# Nanobody mutations at the interface with a bacterial HPt domain-containing protein

The target was a bacterial HPt domain-containing protein: MDASSNAKVQPGKIVTRIDEIDTTIEVRFSDPVDPVMLSQFLSLGEVAADQLDQLAEVGHTLKNAQRCVTTADKSALDALAQQLTHSALKIGAPKLLSSAIEIQGLARIGDFRTAAELLGRMEVELVEVRAHYS

The starting nanobody, numbered sequentially along its chain, was: QVQLVESGGGLVQPGGSLRLSCAASGFNLNDYVIYWVRQAPGKGPEWLSHMVVIFNITKYTDSVKGRFTISRDNAKNTLYLQMNSLKPDDTAVYYCVADPLLNFDNYYWGQGTQVTVSS

Structure prediction before any mutation:
Amino acid sequence: MDASSNAKVQPGKIVTRIDEIDTTIEVRFSDPVDPVMLSQFLSLGEVAADQLDQLAEVGHTLKNAQRCVTTADKSALDALAQQLTHSALKIGAPKLLSSAIEIQGLARIGDFRTAAELLGRMEVELVEVRAHYS
Amino acid sequence: QVQLVESGGGLVQPGGSLRLSCAASGFNLNDYVIYWVRQAPGKGPEWLSHMVVIFNITKYTDSVKGRFTISRDNAKNTLYLQMNSLKPDDTAVYYCVADPLLNFDNYYWGQGTQVTVSS
């Protein structure tokens, strides 16, 4: 499928204010949760998230993504990676965000072996984030 | 209205360097994730790296880590892929891909730029 044909801005969506930030934001990768990243997501007009609900959603989504990898389902893995990206932003988790974005890229090129390895590492990253919020 | 243009490819000897550009128009890079993907002749595509531009988060596949570096020029709305210590195995068409961080609307591929590493 040629994803380039999906170029549309959603009517009625609040345009994000990311472009109002003049400098690159320094996100600390050593911490499982970065409060600067979390606050920037809220300033982008997204509804404030219940972090516990988002942690549960990440866990469920990782399980479903593992199944998509075993069946080589490109479009399902892509969709689940988008969900993971959104959840990682809502919980302020830079490692999970970076991993979810990589999964999305891997899905689009069909590299399911590398995706499976990365999903395994994401389970460990999720444990670290859960510990932060406990 | 939204465009990505790759440039900077060419012929280079092993051990040489090239800098690829991914110039964006019609959107602000801070709203996007940029991927670099390559495809060698007769092979499947390979994800190389990405940048979450607003957070300056980068990640690289093991085969290019330490040799390739993503950077950005905000004034030109352009990302770069600096490729050092090039090997014949790096011969491929290189693509940049832009994917919105917050919207599920679109992602965009460039047309690609050829890199050839040969003696």

All structures and outcomes described here came from computation rather than from an assay.

## The CDR2 and CDR3 contact surfaces

In the first round, the binder with I57G + K59P + D105Y was predicted to bind far less avidly than the starting design, which remained the incumbent. Binder I57 had packed against target F29, and binder K59 had formed a salt bridge with target E102, while D105 had no consistent partner. The variant could not be placed reliably. Glycine and proline removed a hydrophobic side chain and a complementary charge, and may also have distorted CDR2.

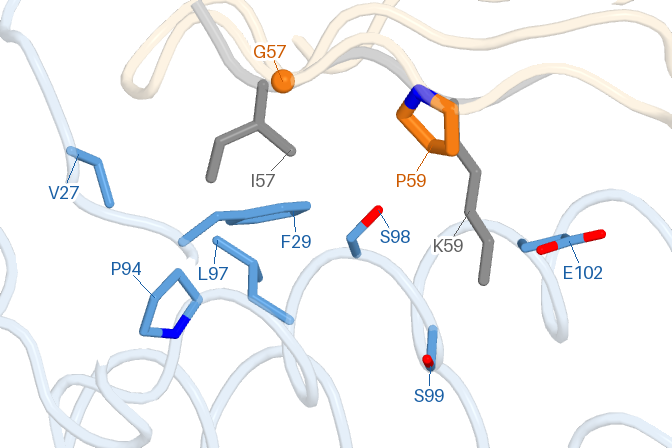
K59P + I57G overlaid on the earlier pose, with old side chains gray, new ones orange, and target residues, including F29 and E102, blue. The close-ups each come from a single predicted structure, whose polar contacts are dashed; the text follows the consensus of the predictions, so the two can differ.

Following Y35M + F55Y + D99Y + L101V, predicted binding was much weaker, and no dependable pose emerged. Methionine could not reproduce the hydrogen bonds from binder Y35 to target Q104 and the I101 backbone, nor tyrosine the salt bridge from binder D99 to target R108. F55Y added a hydroxyl to a ring that had lain among target V27, M37, L89 and L97, and L101V shortened another partner of L89.

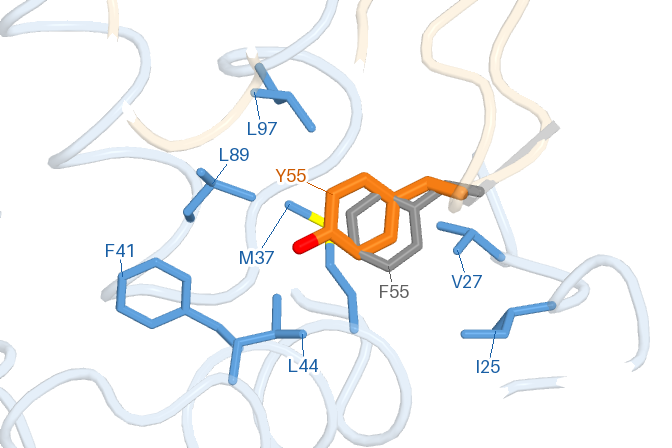
F55Y overlaid on the earlier pose, among target V27, M37, L89 and L97.

D99E + L101G was expected to lower affinity sharply. The modeled placement was uncertain, leaving only the old contacts as a guide. Glutamate kept the charge with which binder D99 had engaged target R108 but extended its reach, while glycine removed the side chain resting on target L89. Either change could have been responsible.

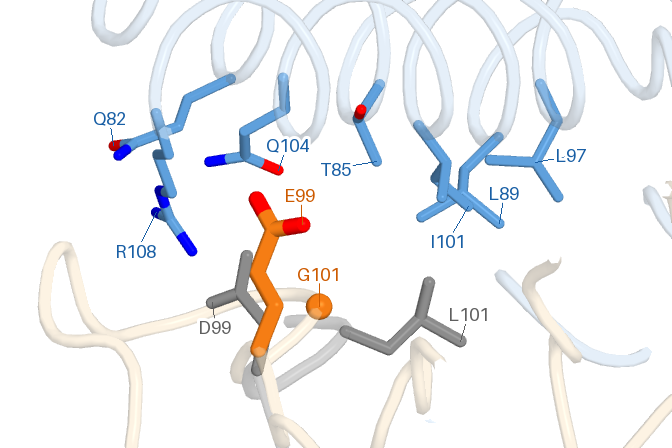
D99E + L101G overlaid on the earlier pose, near target L89, Q104 and R108.

With N30F + F55T + L101V + F104Q, predicted binding weakened greatly, again without a trustworthy pose. Binder N30 had lain against target I18, binder L101 against target L89, and binder F104 against target Q82 and H86. Small, polar threonine seemed a poor substitute for binder F55 in its largely hydrophobic site, although its effect was not isolated.

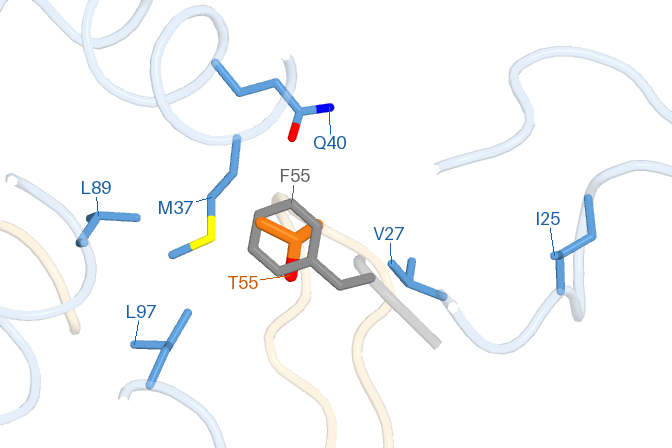
F55T beside target V27, M37, L89 and L97.

Modeling suggested that V52F + F55L + D99N + Y107H greatly loosened binding and left the orientation unresolved. Phenylalanine may have crowded target I101, which binder V52 had contacted, while leucine offered less surface than binder F55. Both binder partners of target R108 also changed: D99 lost its charge and Y107 gave way to a smaller ring.

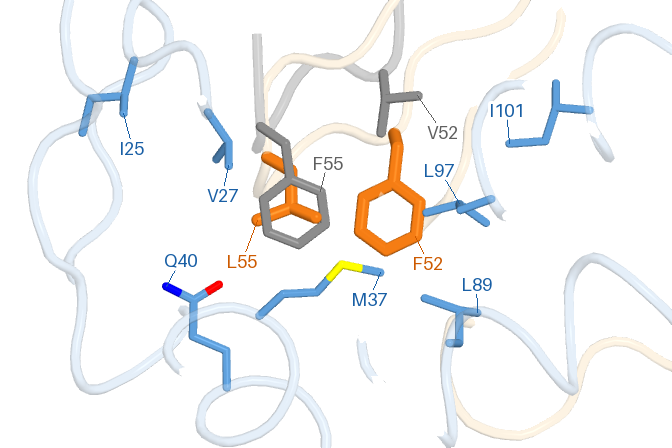
F55L + V52F with target V27, M37, L97 and I101.

## CDR2 between the target loop and helix

The binder with I54V + F104Q was predicted to bind about as avidly as the incumbent and was not adopted. Binder I54 had packed against target I18 and I25 and shared a backbone hydrogen bond with the latter. In a shifted pose, V54 only grazed target I21 and I25. Binder Q104 replaced aromatic packing with a backbone hydrogen bond to target Q82. Neither original side chain appeared indispensable.

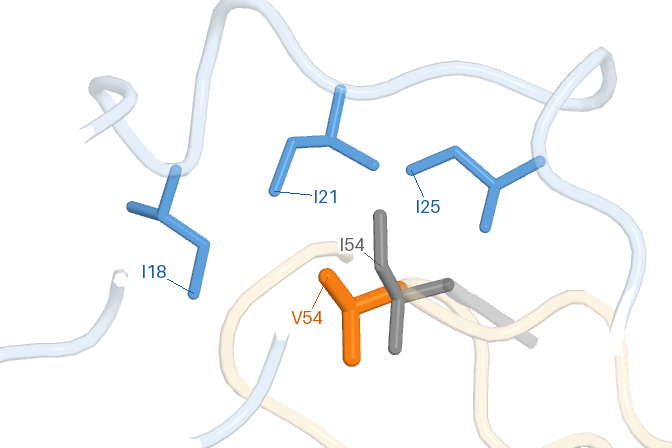
I54V near target I18, I21 and I25.

Following H50F + V53T, the modeled binder bound far more weakly. Binder F50 still packed against target S98, I101 and E102 but could not supply histidine's hydrogen bond to S98, and binder T53 lost a marginal contact with target T24. The pose moved, bringing binder I54 onto target L44 and separating binder V37 from target I109. A larger, nonpolar ring may have suited the partly polar site around S98 poorly.

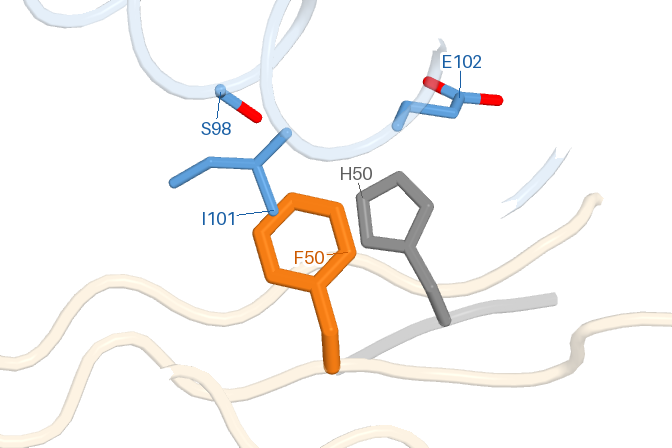
H50F against target S98, I101 and E102.

H50K + I54S was expected to reduce affinity severely, and no reliable complex was obtained. Lysine put a long, flexible chain where binder H50 had fitted against target S98, I101 and E102, and serine removed the hydrophobic bulk that had met target I18 and I25. Any attraction between lysine and target E102 was apparently insufficient to compensate.

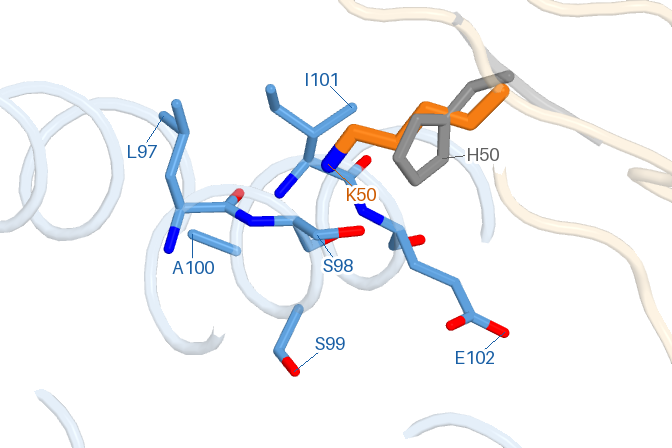
H50K overlaid on the earlier pose, beside target S98, I101 and E102.

With N30L + I54L + N103K + D105S, predicted binding improved, and this variant replaced the starting design as incumbent. Binder L54 kept the packing against target I18 and I25 but not the backbone hydrogen bond, and binder L30 touched I18 more lightly than asparagine had. Binder positions 103 and 105 had no stable partners before or after. These contacts did not explain the gain.

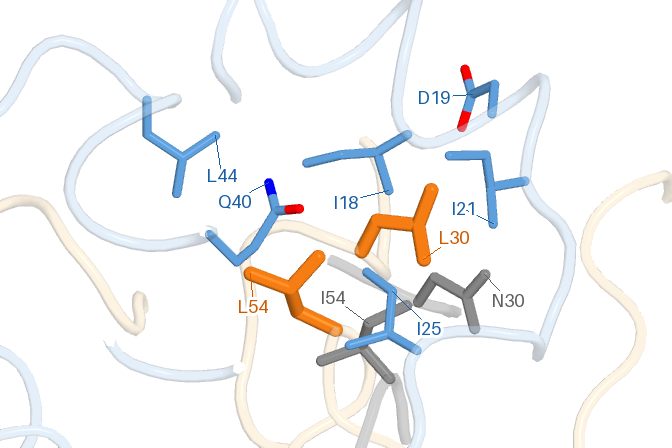
I54L + N30L near target I18, I21 and I25.

## The hydrophobic patch and the CDR3 flank

Modeling indicated that F27L + V33I + F55A + F104L greatly loosened binding relative to the new incumbent, leaving no credible pose. Alanine removed the binder ring that had contacted target I25, V27, M37, Q40, L89 and L97, a plausible main cause. However, the mutations also altered binder V33, against target I101, and binder F104, against target Q82 and H86. Binder F27 had made no persistent contact.

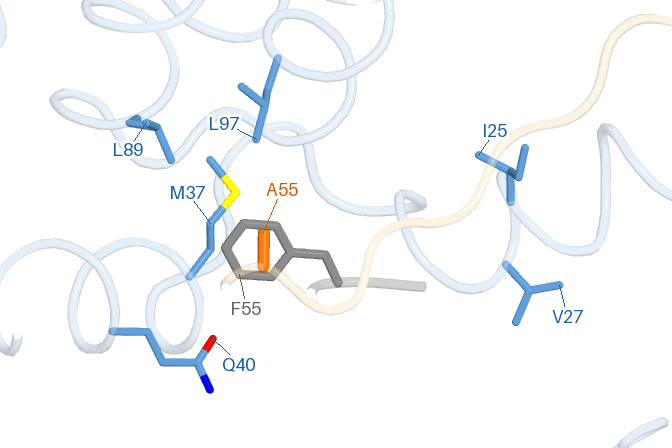
F55A among target I25, V27, M37, L89 and L97.

The binder with L54G + Y107A was predicted to bind less avidly than the incumbent. Binder G54 gave up packing against target I18 and I25 and made a backbone hydrogen bond to target Q40, while binder A107 still reached target R108. In the altered pose, binder Y60 met target E26, but binder F55 lost target I25, V27 and L97. The side chain at binder position 54 may therefore have helped seat its neighbor.

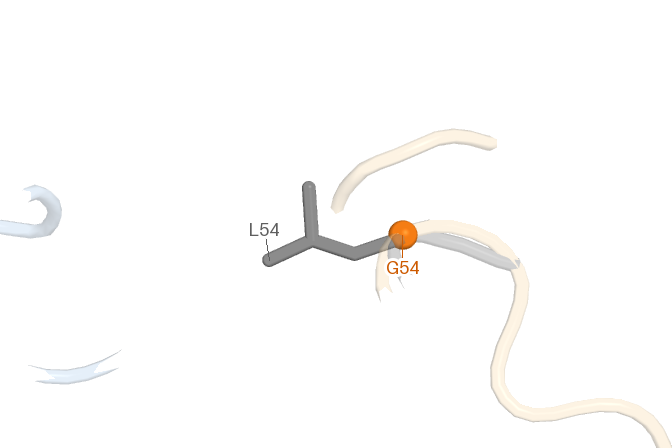
L54G, with the old binder overlaid on the new pose and no target residue near enough to draw.

Following V52I + D99T + F104Y, the binder was computed to bind more strongly and became the incumbent. Binder I52 reached target L97 as well as I101. Binder T99 gave up the salt bridge to target R108 and only brushed target Q104, while binder Y104 kept target Q82 but not H86. As the pose shifted, binder L102 gained a backbone hydrogen bond to target H86, and binder Y107 packed against and hydrogen-bonded to target D78. These gains seemingly outweighed both the lost salt bridge and the lost packing of binder L54 and F55 against target I25, and of F55 against target V27.

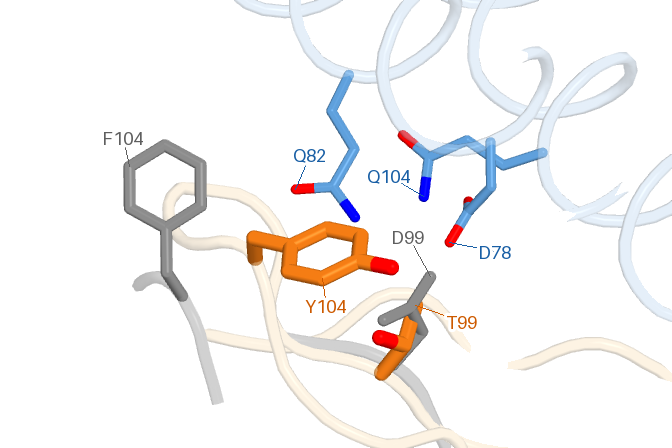
F104Y + D99T near target D78, Q82 and Q104, with the old binder overlaid on the new pose.

## The CDR1 and CDR2 face

Y35H + H50Q + L102Y was expected to lower affinity steeply. Binder Y35 had packed against target I101 and G105 and hydrogen-bonded to the I101 backbone, whereas the shorter histidine scarcely reached I101. Binder Q50 bonded to the backbone of target S98 and E102, and binder Y102 exchanged the bond to target H86 for packing against target I18. The shifted pose restored some CDR2 contacts with target I25 and V27, leaving the loss of Y35 a plausible but unproven cause.

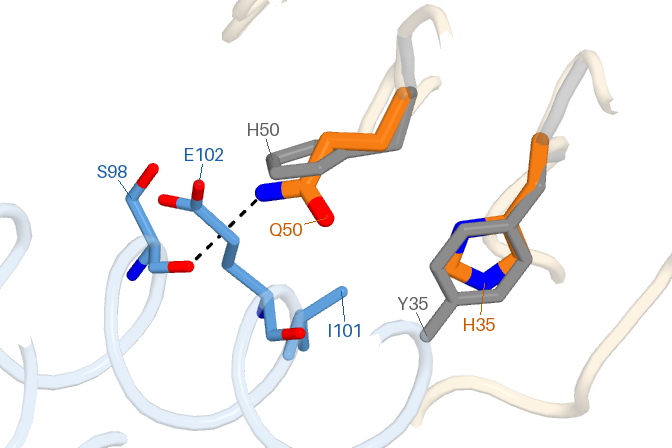
H50Q + Y35H near target S98, I101 and E102, with the old binder overlaid on the new pose.

With D31H + I57F, modeled binding improved, and both mutations were carried forward. Binder D31 had lacked a stable partner, but histidine packed against target D19 and I21 and hydrogen-bonded to the I21 backbone. Removing a negative charge near D19 may also have helped. Binder F57 turned glancing contacts with target F29 and S98 into firm packing. The pose adjusted so that binder L30 lay along target D22, T23 and T24, while binder F55 and K59 lost packing against target Q40 and E102, respectively.

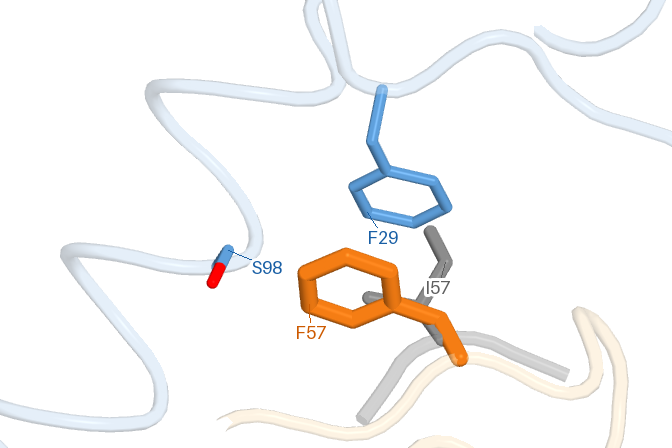
I57F against target F29 and S98, with the old binder overlaid on the new pose.

The modeled complex suggested that L30I + F57V loosened binding greatly. Binder I30 no longer held target D22, T23 and T24, and binder V57 kept target F29 but lost S98. Renewed packing of binder K59 against target E102 did not compensate. Since both replacements were hydrophobic, shape and reach probably mattered.

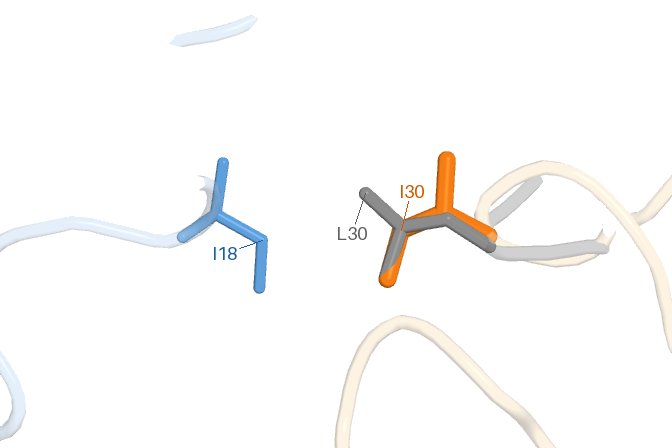
L30I and target I18, with the old binder overlaid on the new pose.

The binder with L30P + I52F + N56S was predicted to bind far less avidly than the incumbent and could not be positioned with confidence. Proline may have distorted CDR1 where binder L30 had followed the target loop. Phenylalanine was perhaps too large for the space binder I52 had filled among target F29, L97 and I101. Binder N56 had only skimmed target T24.

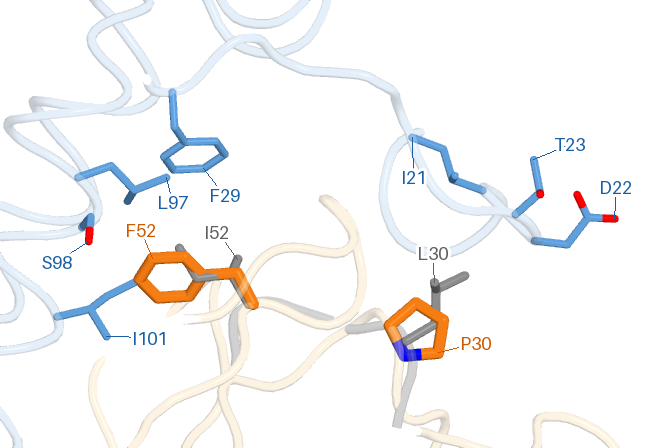
I52F + L30P overlaid on the earlier pose, near target D22, T23, F29, L97 and I101.

Following Y35F + I52M + F55L + L102V, predicted binding was much weaker. Binder F35 retained its packing but lacked the hydroxyl for bonding to the target I101 backbone. Binder L55 kept target F29 and F41 while losing I25, V27, M37, L89 and L97. Binder M52 added target S98, and binder V102 traded target F41 for L89, which binder L101 released. The lost hydrogen bond and aromatic packing were the likeliest causes.

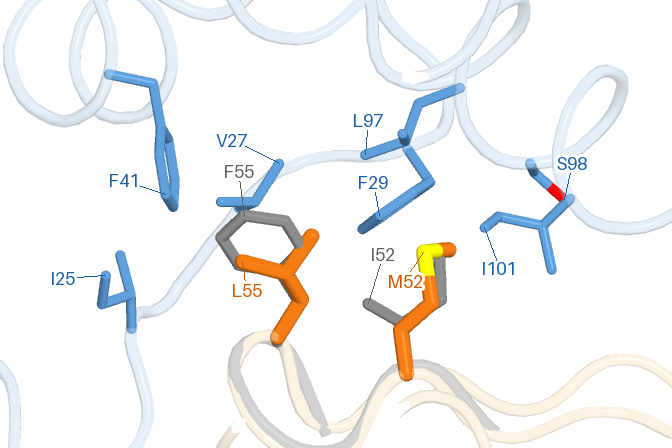
F55L + I52M among target F29, F41, L97, S98 and I101.

## The assembled interface

The best design, predicted to bind far more strongly than the start, carried N30L + D31H + V52I + I54L + I57F + D99T + N103K + F104Y + D105S: QVQLVESGGGLVQPGGSLRLSCAASGFNLLHYVIYWVRQAPGKGPEWLSHMIVLFNFTKYTDSVKGRFTISRDNAKNTLYLQMNSLKPDDTAVYYCVATPLLKYSNYYWGQGTQVTVSS

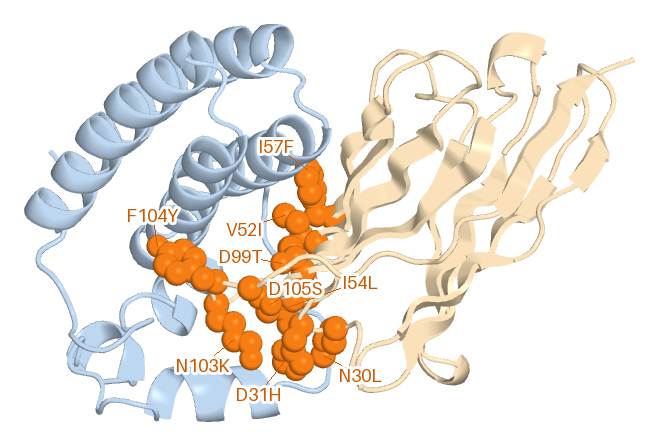
The final complex, with the target pale blue, the binder pale orange and the mutated side chains as orange spheres.

Because mutations were always combined, preferences at single positions remained inferences. The predictions favored a hydrophobic CDR2 centered on F55, which met target I25, V27, F29, M37, F41, L89 and L97. Around it, they favored a medium-sized aliphatic residue at binder position 52, leucine or a similar side chain at 54, and an aromatic ring at 57. Along the target helix, they favored binder Y35 for its hydrogen bond to the target I101 backbone, a compact polar ring at binder position 50, and binder K59 opposite target E102.

At the edges, the preferred binder placed L30 and H31 against the target stretch from D19 to T24. Its CDR3 leucines, L101 and L102, covered target L89, I18 and F41, and its Y104 and Y107 met target Q82, D78 and R108. An acid at binder position 99 was dispensable in the final design. Every replacement of binder Y35, H50, F55 or L101 accompanied a large predicted loss. The predictions likewise argued against phenylalanine at binder position 52, glycine or serine at 54, small residues at 57, and proline at 30 or 59.